Student: What is the starting design, and how does it sit on its target?

The target is ThiS, a thiamine biosynthesis protein from bacterium B17: MKLVVNGNQYEHNGEGTISSLLGELQIECTKAAVMVNDSVVKRDQHSSAGLKPGDRVEILTFAAGG

The binder is an antibody Fv: VH: QVQLQQPGAELVQPGTSVRLSCKASGYTFTDYAMHWVKQRPGQGLEWIGEINPDSGNTNYNEKFKTKATLTVDKSSSTAYMQLSSLTSEDSAVYYCTRSDKLGRFFPYWGQGTLVTVSA VL: DIQMTQSPASLSASVGETVTITCRASGNVGLYLAWYQQKQGKSPQLLVYNLDFLADGVPSRFSGSESGTQYSLKINSLQPEDFGSYYCQHYRSGRWTFGSGTKLELK

The two are predicted to dock like this:
């Protein structure tokens, strides 16, 4: 399905859950915060929450150097 | 260990300018945005602006566009903020703070410089 | 610009109590929210980033949450070291705006 991930067109080829999207992107599920269509999706819902074609997904991770 | 070193205090006269320094260590200086924050005594925090140390590009809070000028010296890993045309409203603690790698929140703070503009 | 209205401005509580500090945003800041603690005479310290992630070394008695445009910091079982000022901050769309602050005083 086609998504918009962090402002970019993205073709998701997995199960259509947030967890499957994070796995496809090689992002650790426990370290990601996710919004779908500007609504926060809590981490305990990432494996059950369904994505739809055209969904806007924002994925935030911690990226501190030092 | 990330460190941001600021002078403790500056005493200045009205109508003059002052340049505040923030010496960074423990990381690659050009990889992270540097931000500046104002706190008047007994009051809250105000964001002044940011500078990308690699490009020198700045982004200012509109309130501070004519008050503050942000620069860097890459060779000494030092960020600077110049405050111009000082008044009593400028008496405050000024913090430098480093963003996370994506330029969002502030995990590292200097100890702040207390600027006192004498009457 | 999205404004952050923080409440209460001050709060007194006893050791062992649970308190909640709130920020109301004038628009949707989503996940782009942090909380800072500032003890008297010290620099602010990051407590919570990206809505509900605890910064390193922050005890699990702290938690962040949201409901619509209202954002909350909850402190369970207050300890003596928790007194000080607390600030929310959004960082959405190239803007950084702090809340007005909450001064937490232990009884």
């Amino acid at each position: 399905m086609k998504l918009v991930v962090n402002g970019n067109q993205y073709e998701h080829n997995g199960e259509g859950t947030i967890s499957s999207l994070l796995g496809e992107l090689q992002i650790e599920c426990t370290k990601a915060a996710v919004m779908v269509n500007d609504s926060v999706v809590k981490r305990d819902q990432h494996s059950s929450a369904g994505l739809k074609p055209g969904d806007r997904v924002e994925i935030l991770t911690f990226a501190a150097g030092g | 260990q990330v460190q941001l070193q600021q002078p403790g205090a500056e005493l200045v006269q009205p109508g003059t300018s002052v340049r505040l320094s923030c010496k960074a260590s423990g990381y690659t200086f050009t990889d992270y945005a540097m931000h500046w924050v104002k706190q008047r005594p007994g009051q809250g925090l105000e964001w002044i602006g940011e500078i990308n140390p690699d490009s020198g590009n700045t982004n200012y809070n509109e309130k501070f566009k004519t008050k503050a000028t942000l620069t860097v010296d890459k060779s000494s890993s030092t960020a600077y903020m110049q405050l111009s045309s000082l008044t009593s409203e400028d008496s405050a603690v000024y913090y430098c703070t480093r963003s996370d790698k994506l330029g969002r929140f502030f995990p590292y703070w200097g100890q702040g410089t207390l600027v006192t503009v004498s009457a | 610009d999205i404004q952050m209205t923080q409440s209460p401005a001050s709060l007194s509580a006893s050791v062992g109590e649970t308190v909640t500090i709130t920020c109301r945003a004038s628009g949707n800041v989503g996940l782009y929210l942090a909380w800072y603690q500032q003890k008297q005479g010290k620099s602010p310290q990051l407590l919570v980033y990206n809505l509900d992630f605890l910064a390193d070394g922050v005890p699990s008695r702290f938690s962040g949450s949201e409901s619509g445009t209202q954002y909350s910091l909850k402190i369970n079982s207050l300890q003596p070291e928790d007194f000080g000022s607390y600030y929310c901050q959004h960082y959405r769309s190239g803007r950084w705006t702090f809340g007005s602050g909450t001064k937490l005083e232990l009884k």

Tutor: All the structures and binding outcomes here are computed, and none is measured. Residues are numbered sequentially along each chain, not by an antibody scheme.

Light-chain Leu31 lies across target Ala33, Val34, Met35, Val40 and Leu60. Beside it, light-chain Tyr32 rests on target Met35 and Leu60 and hydrogen bonds to Glu58, while light-chain Phe53 covers target Thr30 through Ala33 and Arg43. Salt bridges join light-chain Asp52 to target Arg43 and light-chain Arg92 to target Asp38. The heavy chain meets the target's tail, where heavy-chain Tyr32 and Arg98 hydrogen bond to the backbone of Gly65, and heavy-chain Lys101 to that of Ala63.

Student: What does swapping heavy-chain tyrosine 108 to leucine do?

Tutor: Predicted binding is about the same. This CDR-H3 tyrosine only grazes target Gly65, and leucine finds no lasting contact. The pose shifts: heavy-chain Tyr32 and Lys101 lose their hydrogen bonds to the tail, while heavy-chain Phe105 and light-chain Tyr49 pick up target Ala63. The tail contacts seem to be interchangeable. The parent sequence, meaning the best design so far, stays as it is.

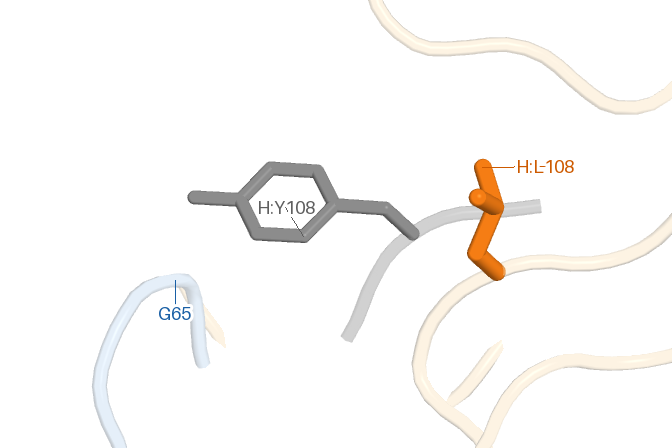
Heavy-chain tyrosine 108 to leucine near target Gly65, with the old side chain gray, the new one orange and the target's residues blue. Dashes in these pictures mark polar contacts in a single prediction; some don't hold up in repeat predictions, and the text doesn't count them.

Student: How about light-chain asparagine 50 to valine together with light-chain aspartate 52 to glutamine?

Tutor: That mutant is predicted to bind worse. In the parent's CDR-L2, Asn50 sits against target Leu60 and Asp52 pairs with target Arg43. The mutant has no reliable placement, so its contacts are unknown. Neutral glutamine cannot form a salt bridge, a plausible cost, but the two swaps cannot be judged separately.

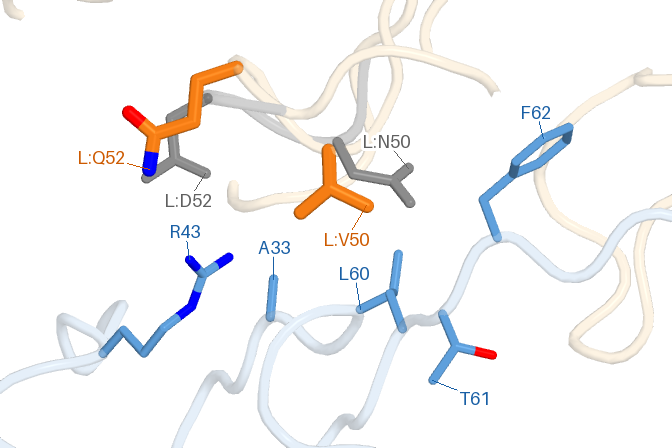
Light-chain asparagine 50 to valine and aspartate 52 to glutamine, with target Ala33, Arg43, Leu60, Thr61 and Phe62.

Student: And light-chain leucine 31 to tryptophan?

Tutor: Predicted affinity is lower. This CDR-L1 leucine fits against the hydrophobic face around target Met35, Val40 and Leu60, and with tryptophan the docking becomes uncertain. The large double ring is probably too bulky for the space.

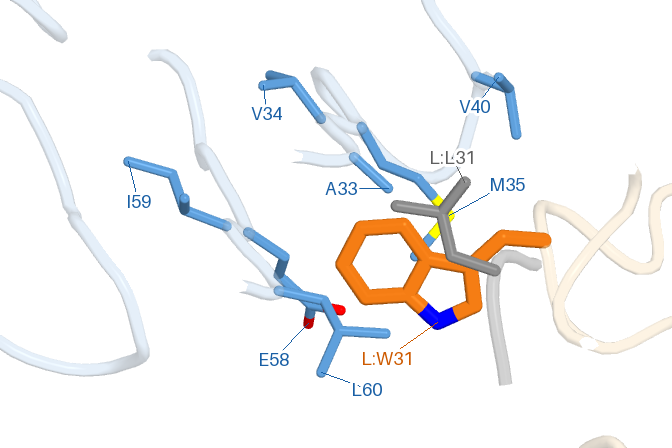
Light-chain leucine 31 to tryptophan, with target Ala33, Val34, Met35, Val40, Glu58, Ile59 and Leu60.

Student: What happens with light-chain asparagine 28 to proline?

Tutor: It comes out behind in the prediction. Asn28 hydrogen bonds to the backbone of target Asp38, and the mutant settles into no clear position. Proline cannot donate a hydrogen bond and restricts the backbone, so it may both remove that link and distort CDR-L1.

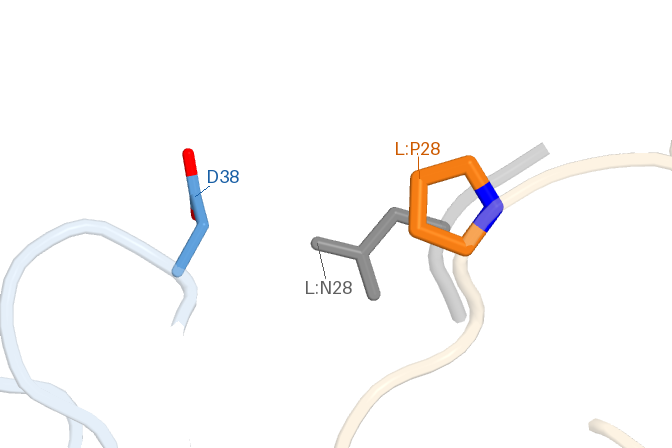
Light-chain asparagine 28 to proline beside target Asp38.

Student: What about light-chain tyrosine 32 to arginine?

Tutor: Predicted binding is weaker. Tyrosine does two jobs, covering target Met35 and Leu60 and hydrogen bonding to Glu58. Arginine could in principle pair with the glutamate, but the modelled complex is too uncertain to tell. It probably replaces the ring poorly on the hydrophobic surface.

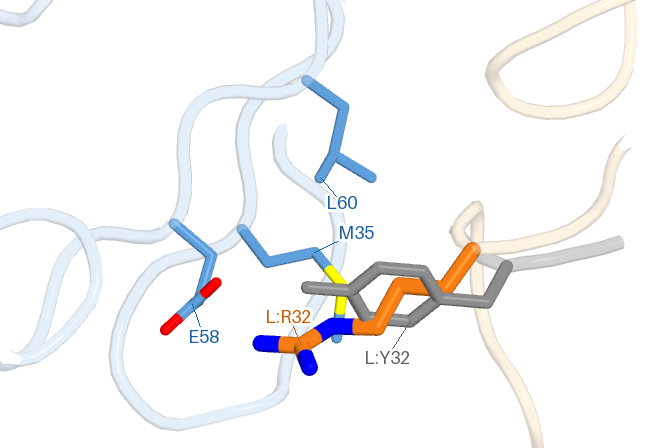
Light-chain tyrosine 32 to arginine, with target Met35, Glu58 and Leu60.

Student: And light-chain arginine 92 to phenylalanine?

Tutor: The swap is predicted to be harmful. Arg92, in CDR-L3, forms a salt bridge with target Asp38, which an uncharged ring cannot do. No dependable arrangement emerges for the mutant, but the result suggests that this acidic spot prefers a positive partner.

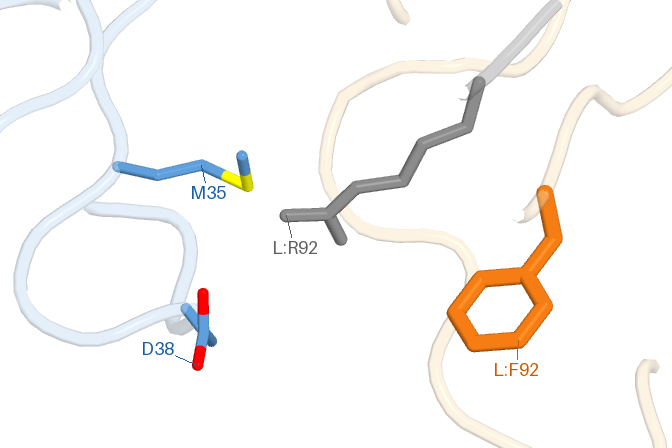
Light-chain arginine 92 to phenylalanine near target Met35 and Asp38.

Student: How does light-chain tyrosine 49 to phenylalanine fare?

Tutor: It is predicted to bind better, and it becomes the parent sequence. This framework position rests against target Phe62 with either ring, and light-chain Phe53 now reaches Phe62 too. Removing the hydroxyl may let the aromatic rings gather more snugly. Heavy-chain Tyr32 lets go of target Gly65, and heavy-chain Lys101 loses its backbone hydrogen bond to target Ala63, again suggesting that those links are dispensable.

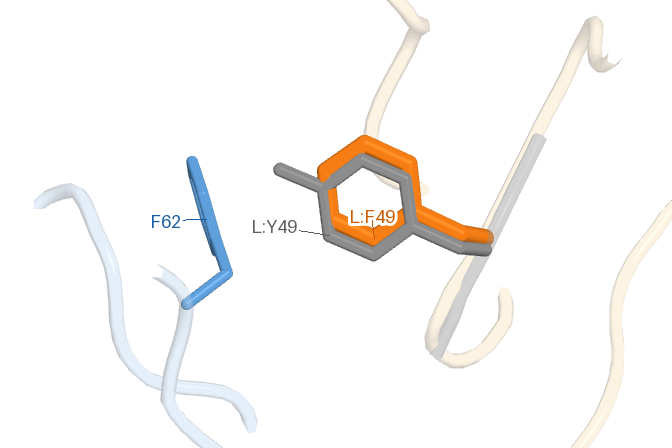
Light-chain tyrosine 49 to phenylalanine beside target Phe62.

Student: What comes of heavy-chain leucine 102 to tyrosine along with light-chain asparagine 28 to arginine?

Tutor: Predicted affinity is much higher, and both swaps are carried forward. In CDR-H3, Leu102 only brushes target Thr61, whereas tyrosine lies against Thr61 and Phe62. Light-chain Arg28 keeps the hydrogen bond to the backbone of target Asp38 and also leans on that residue. Heavy-chain Lys101 settles against target Ala63 as well. A broader ring beside a phenylalanine and a long positive side chain near an acid both make chemical sense, but neither swap can be given the credit alone.

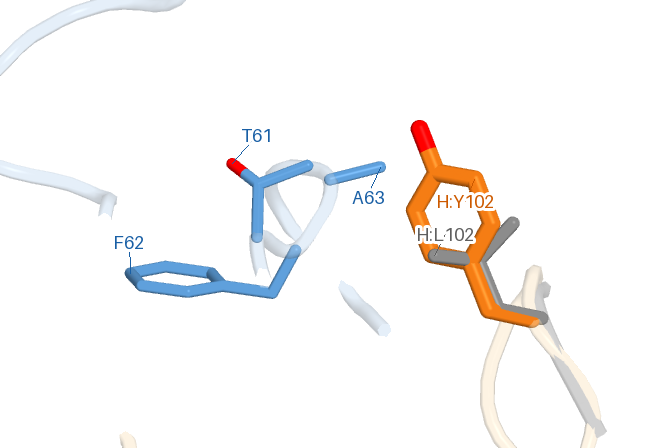
Heavy-chain leucine 102 to tyrosine, with target Thr61, Phe62 and Ala63.

Student: What does light-chain leucine 31 to glutamate do?

Tutor: It falls far behind in the prediction, with no trustworthy binding position. The leucine touches only nonpolar target residues, so glutamate would presumably have to shed water and bury its charge for little in return.

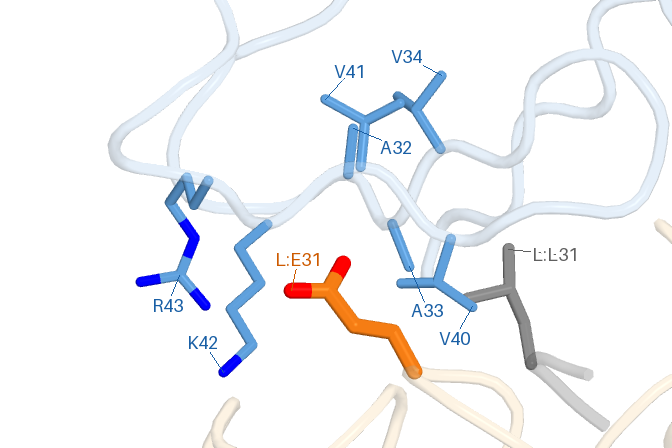
Light-chain leucine 31 to glutamate, with target Ala32, Ala33, Val34, Val40, Val41, Lys42 and Arg43.

Student: And light-chain phenylalanine 53 to alanine?

Tutor: Predicted binding is far weaker. In the parent, this CDR-L2 ring spans target Thr30, Lys31, Ala32, Ala33, Arg43 and Phe62. With alanine the placement is unresolved, most likely because a methyl group leaves so much of that surface uncovered.

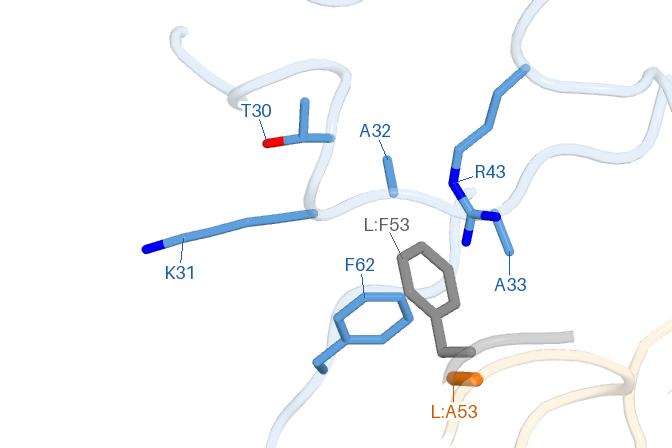
Light-chain phenylalanine 53 to alanine, with target Thr30, Lys31, Ala32, Ala33, Arg43 and Phe62.

Student: How about heavy-chain arginine 98 to lysine?

Tutor: That is predicted to be harmless, though it brings no clear gain and is not kept. In the current parent, Arg98 merely skims target Gly66, and lysine makes no persistent contact. There seems to be little to lose at the tip of the tail.

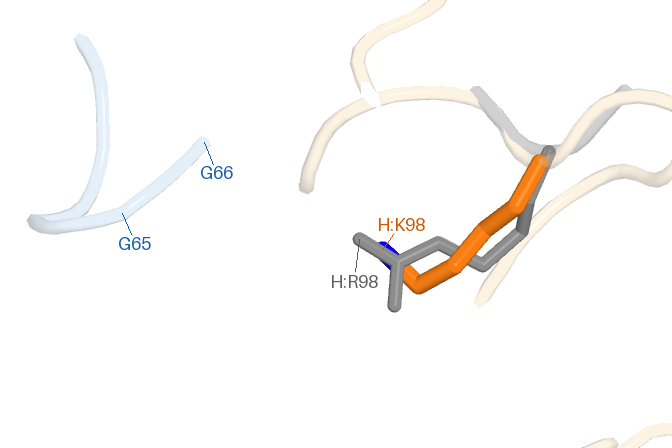
Heavy-chain arginine 98 to lysine near target Gly65 and Gly66.

Student: What about light-chain leucine 51 to isoleucine?

Tutor: The mutant is predicted to bind much worse. Leu51, in CDR-L2, sits against target Val40, and with isoleucine no convincing complex forms in the model. That modest contact doesn't explain so large a drop. Isoleucine branches closer to the backbone, which might strain the loop, but that is a guess.

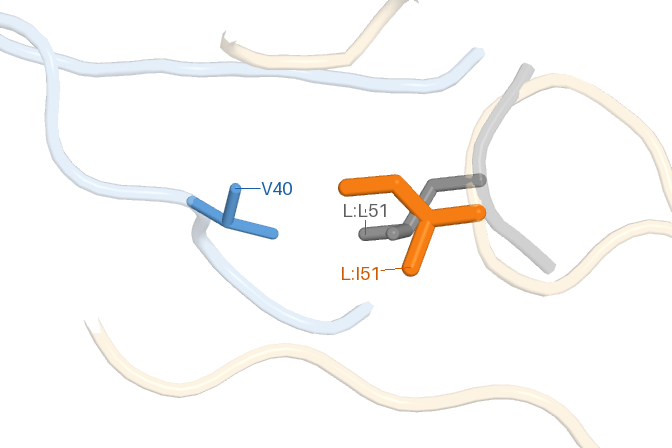
Light-chain leucine 51 to isoleucine beside target Val40.

Student: And light-chain leucine 31 to lysine?

Tutor: Predicted affinity is much lower, and where the mutant would sit is unclear. Lysine gives up the leucine's branched hydrocarbon tip against target Met35, Val40 and Leu60. Since glutamate also fares badly, this patch appears to reject charge of either sign.

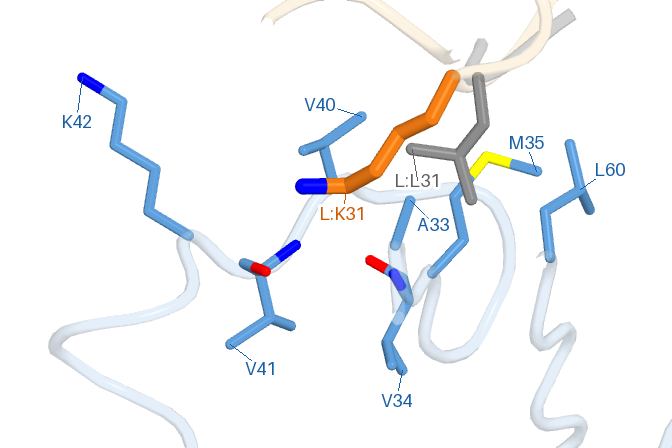
Light-chain leucine 31 to lysine, laid onto the parent's pose, with target Ala33, Val34, Met35, Val40, Val41, Lys42 and Leu60.

Student: What happens with light-chain leucine 31 to isoleucine?

Tutor: It comes out far ahead in the prediction and becomes the parent sequence. Isoleucine touches the same target residues as leucine: Ala33, Val34, Met35, Val40 and Leu60. Light-chain Tyr32 regains a contact with target Met35, while light-chain Arg28 loses its hydrogen bond to the backbone of target Asp38.

Those small changes hardly account for the size of the gain. Taken with tryptophan, glutamate and lysine, the result suggests a site for a medium-sized hydrophobic side chain, where isoleucine's shape fits more closely. The same swap is predicted to be very harmful at light-chain position 51, so its effect depends on the surroundings.

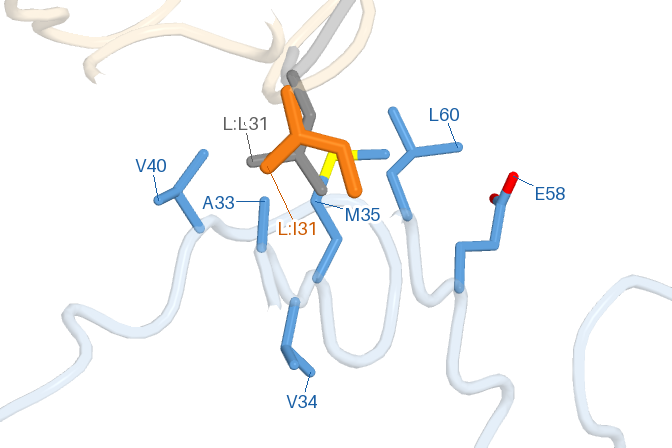
Light-chain leucine 31 to isoleucine, with target Ala33, Val34, Met35, Val40, Glu58 and Leu60.

Student: How does light-chain tyrosine 32 to arginine fare in this parent?

Tutor: Predicted binding is much weaker. Arginine does form a salt bridge with target Glu58, but the tyrosine's packing against target Met35, Glu58 and Leu60 is gone. Light-chain Arg92 also loses its salt bridges to target Asp38 and Glu58, perhaps because the two arginines repel each other. The new charge pair seems to cost more than it brings.

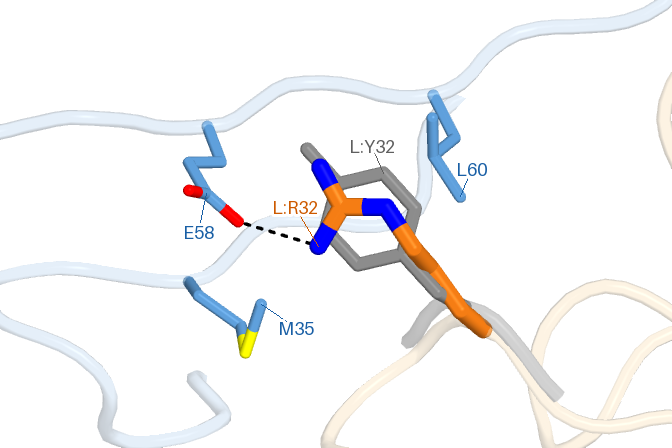
Light-chain tyrosine 32 to arginine, with target Met35, Glu58 and Leu60.

Student: Which design is best overall?

Tutor: The one combining heavy-chain leucine 102 to tyrosine with three light-chain swaps: asparagine 28 to arginine, leucine 31 to isoleucine and tyrosine 49 to phenylalanine. It is predicted to bind far better than the starting design, and its interface is modelled with confidence.

Its sequence is: VH: QVQLQQPGAELVQPGTSVRLSCKASGYTFTDYAMHWVKQRPGQGLEWIGEINPDSGNTNYNEKFKTKATLTVDKSSSTAYMQLSSLTSEDSAVYYCTRSDKYGRFFPYWGQGTLVTVSA VL: DIQMTQSPASLSASVGETVTITCRASGRVGIYLAWYQQKQGKSPQLLVFNLDFLADGVPSRFSGSESGTQYSLKINSLQPEDFGSYYCQHYRSGRWTFGSGTKLELK

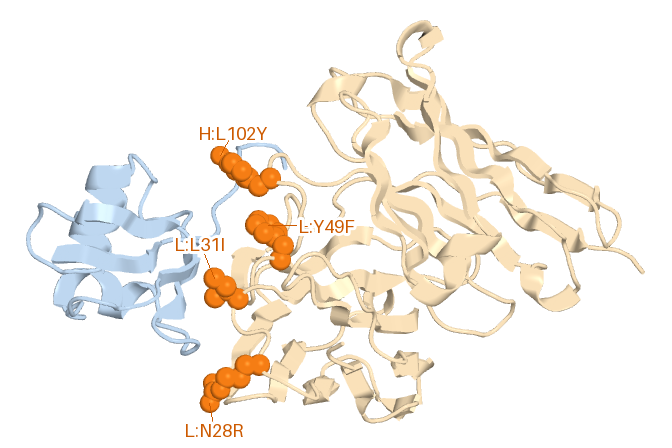
The whole final complex, with the target pale blue, the binder pale orange and the side chains that differ from the start as orange spheres.

Student: So what does this target want from a binder?

Tutor: The predictions favor close hydrophobic cover of the target's strand face, mostly from the light chain. That means isoleucine at light-chain 31, leucine at light-chain 51 against target Val40, and tyrosine at light-chain 32, where it both covers target Met35 and Leu60 and hydrogen bonds to Glu58.

Around target Phe62 they favor aromatic rings: light-chain Phe49 and Phe53, and possibly heavy-chain Tyr102, whose benefit cannot be separated from that of light-chain Arg28. At the edges they favor complementary charges, with light-chain Arg92 facing target Asp38 and Glu58, and probably light-chain Asp52 facing target Arg43. Heavy-chain contacts with the terminal glycines appear to matter little.

In the light chain, the predictions argue against charge or great bulk at 31, proline at 28, arginine at 32, isoleucine at 51, shrinking the ring at 53 to a methyl group, and trading the charge at 92 for a ring.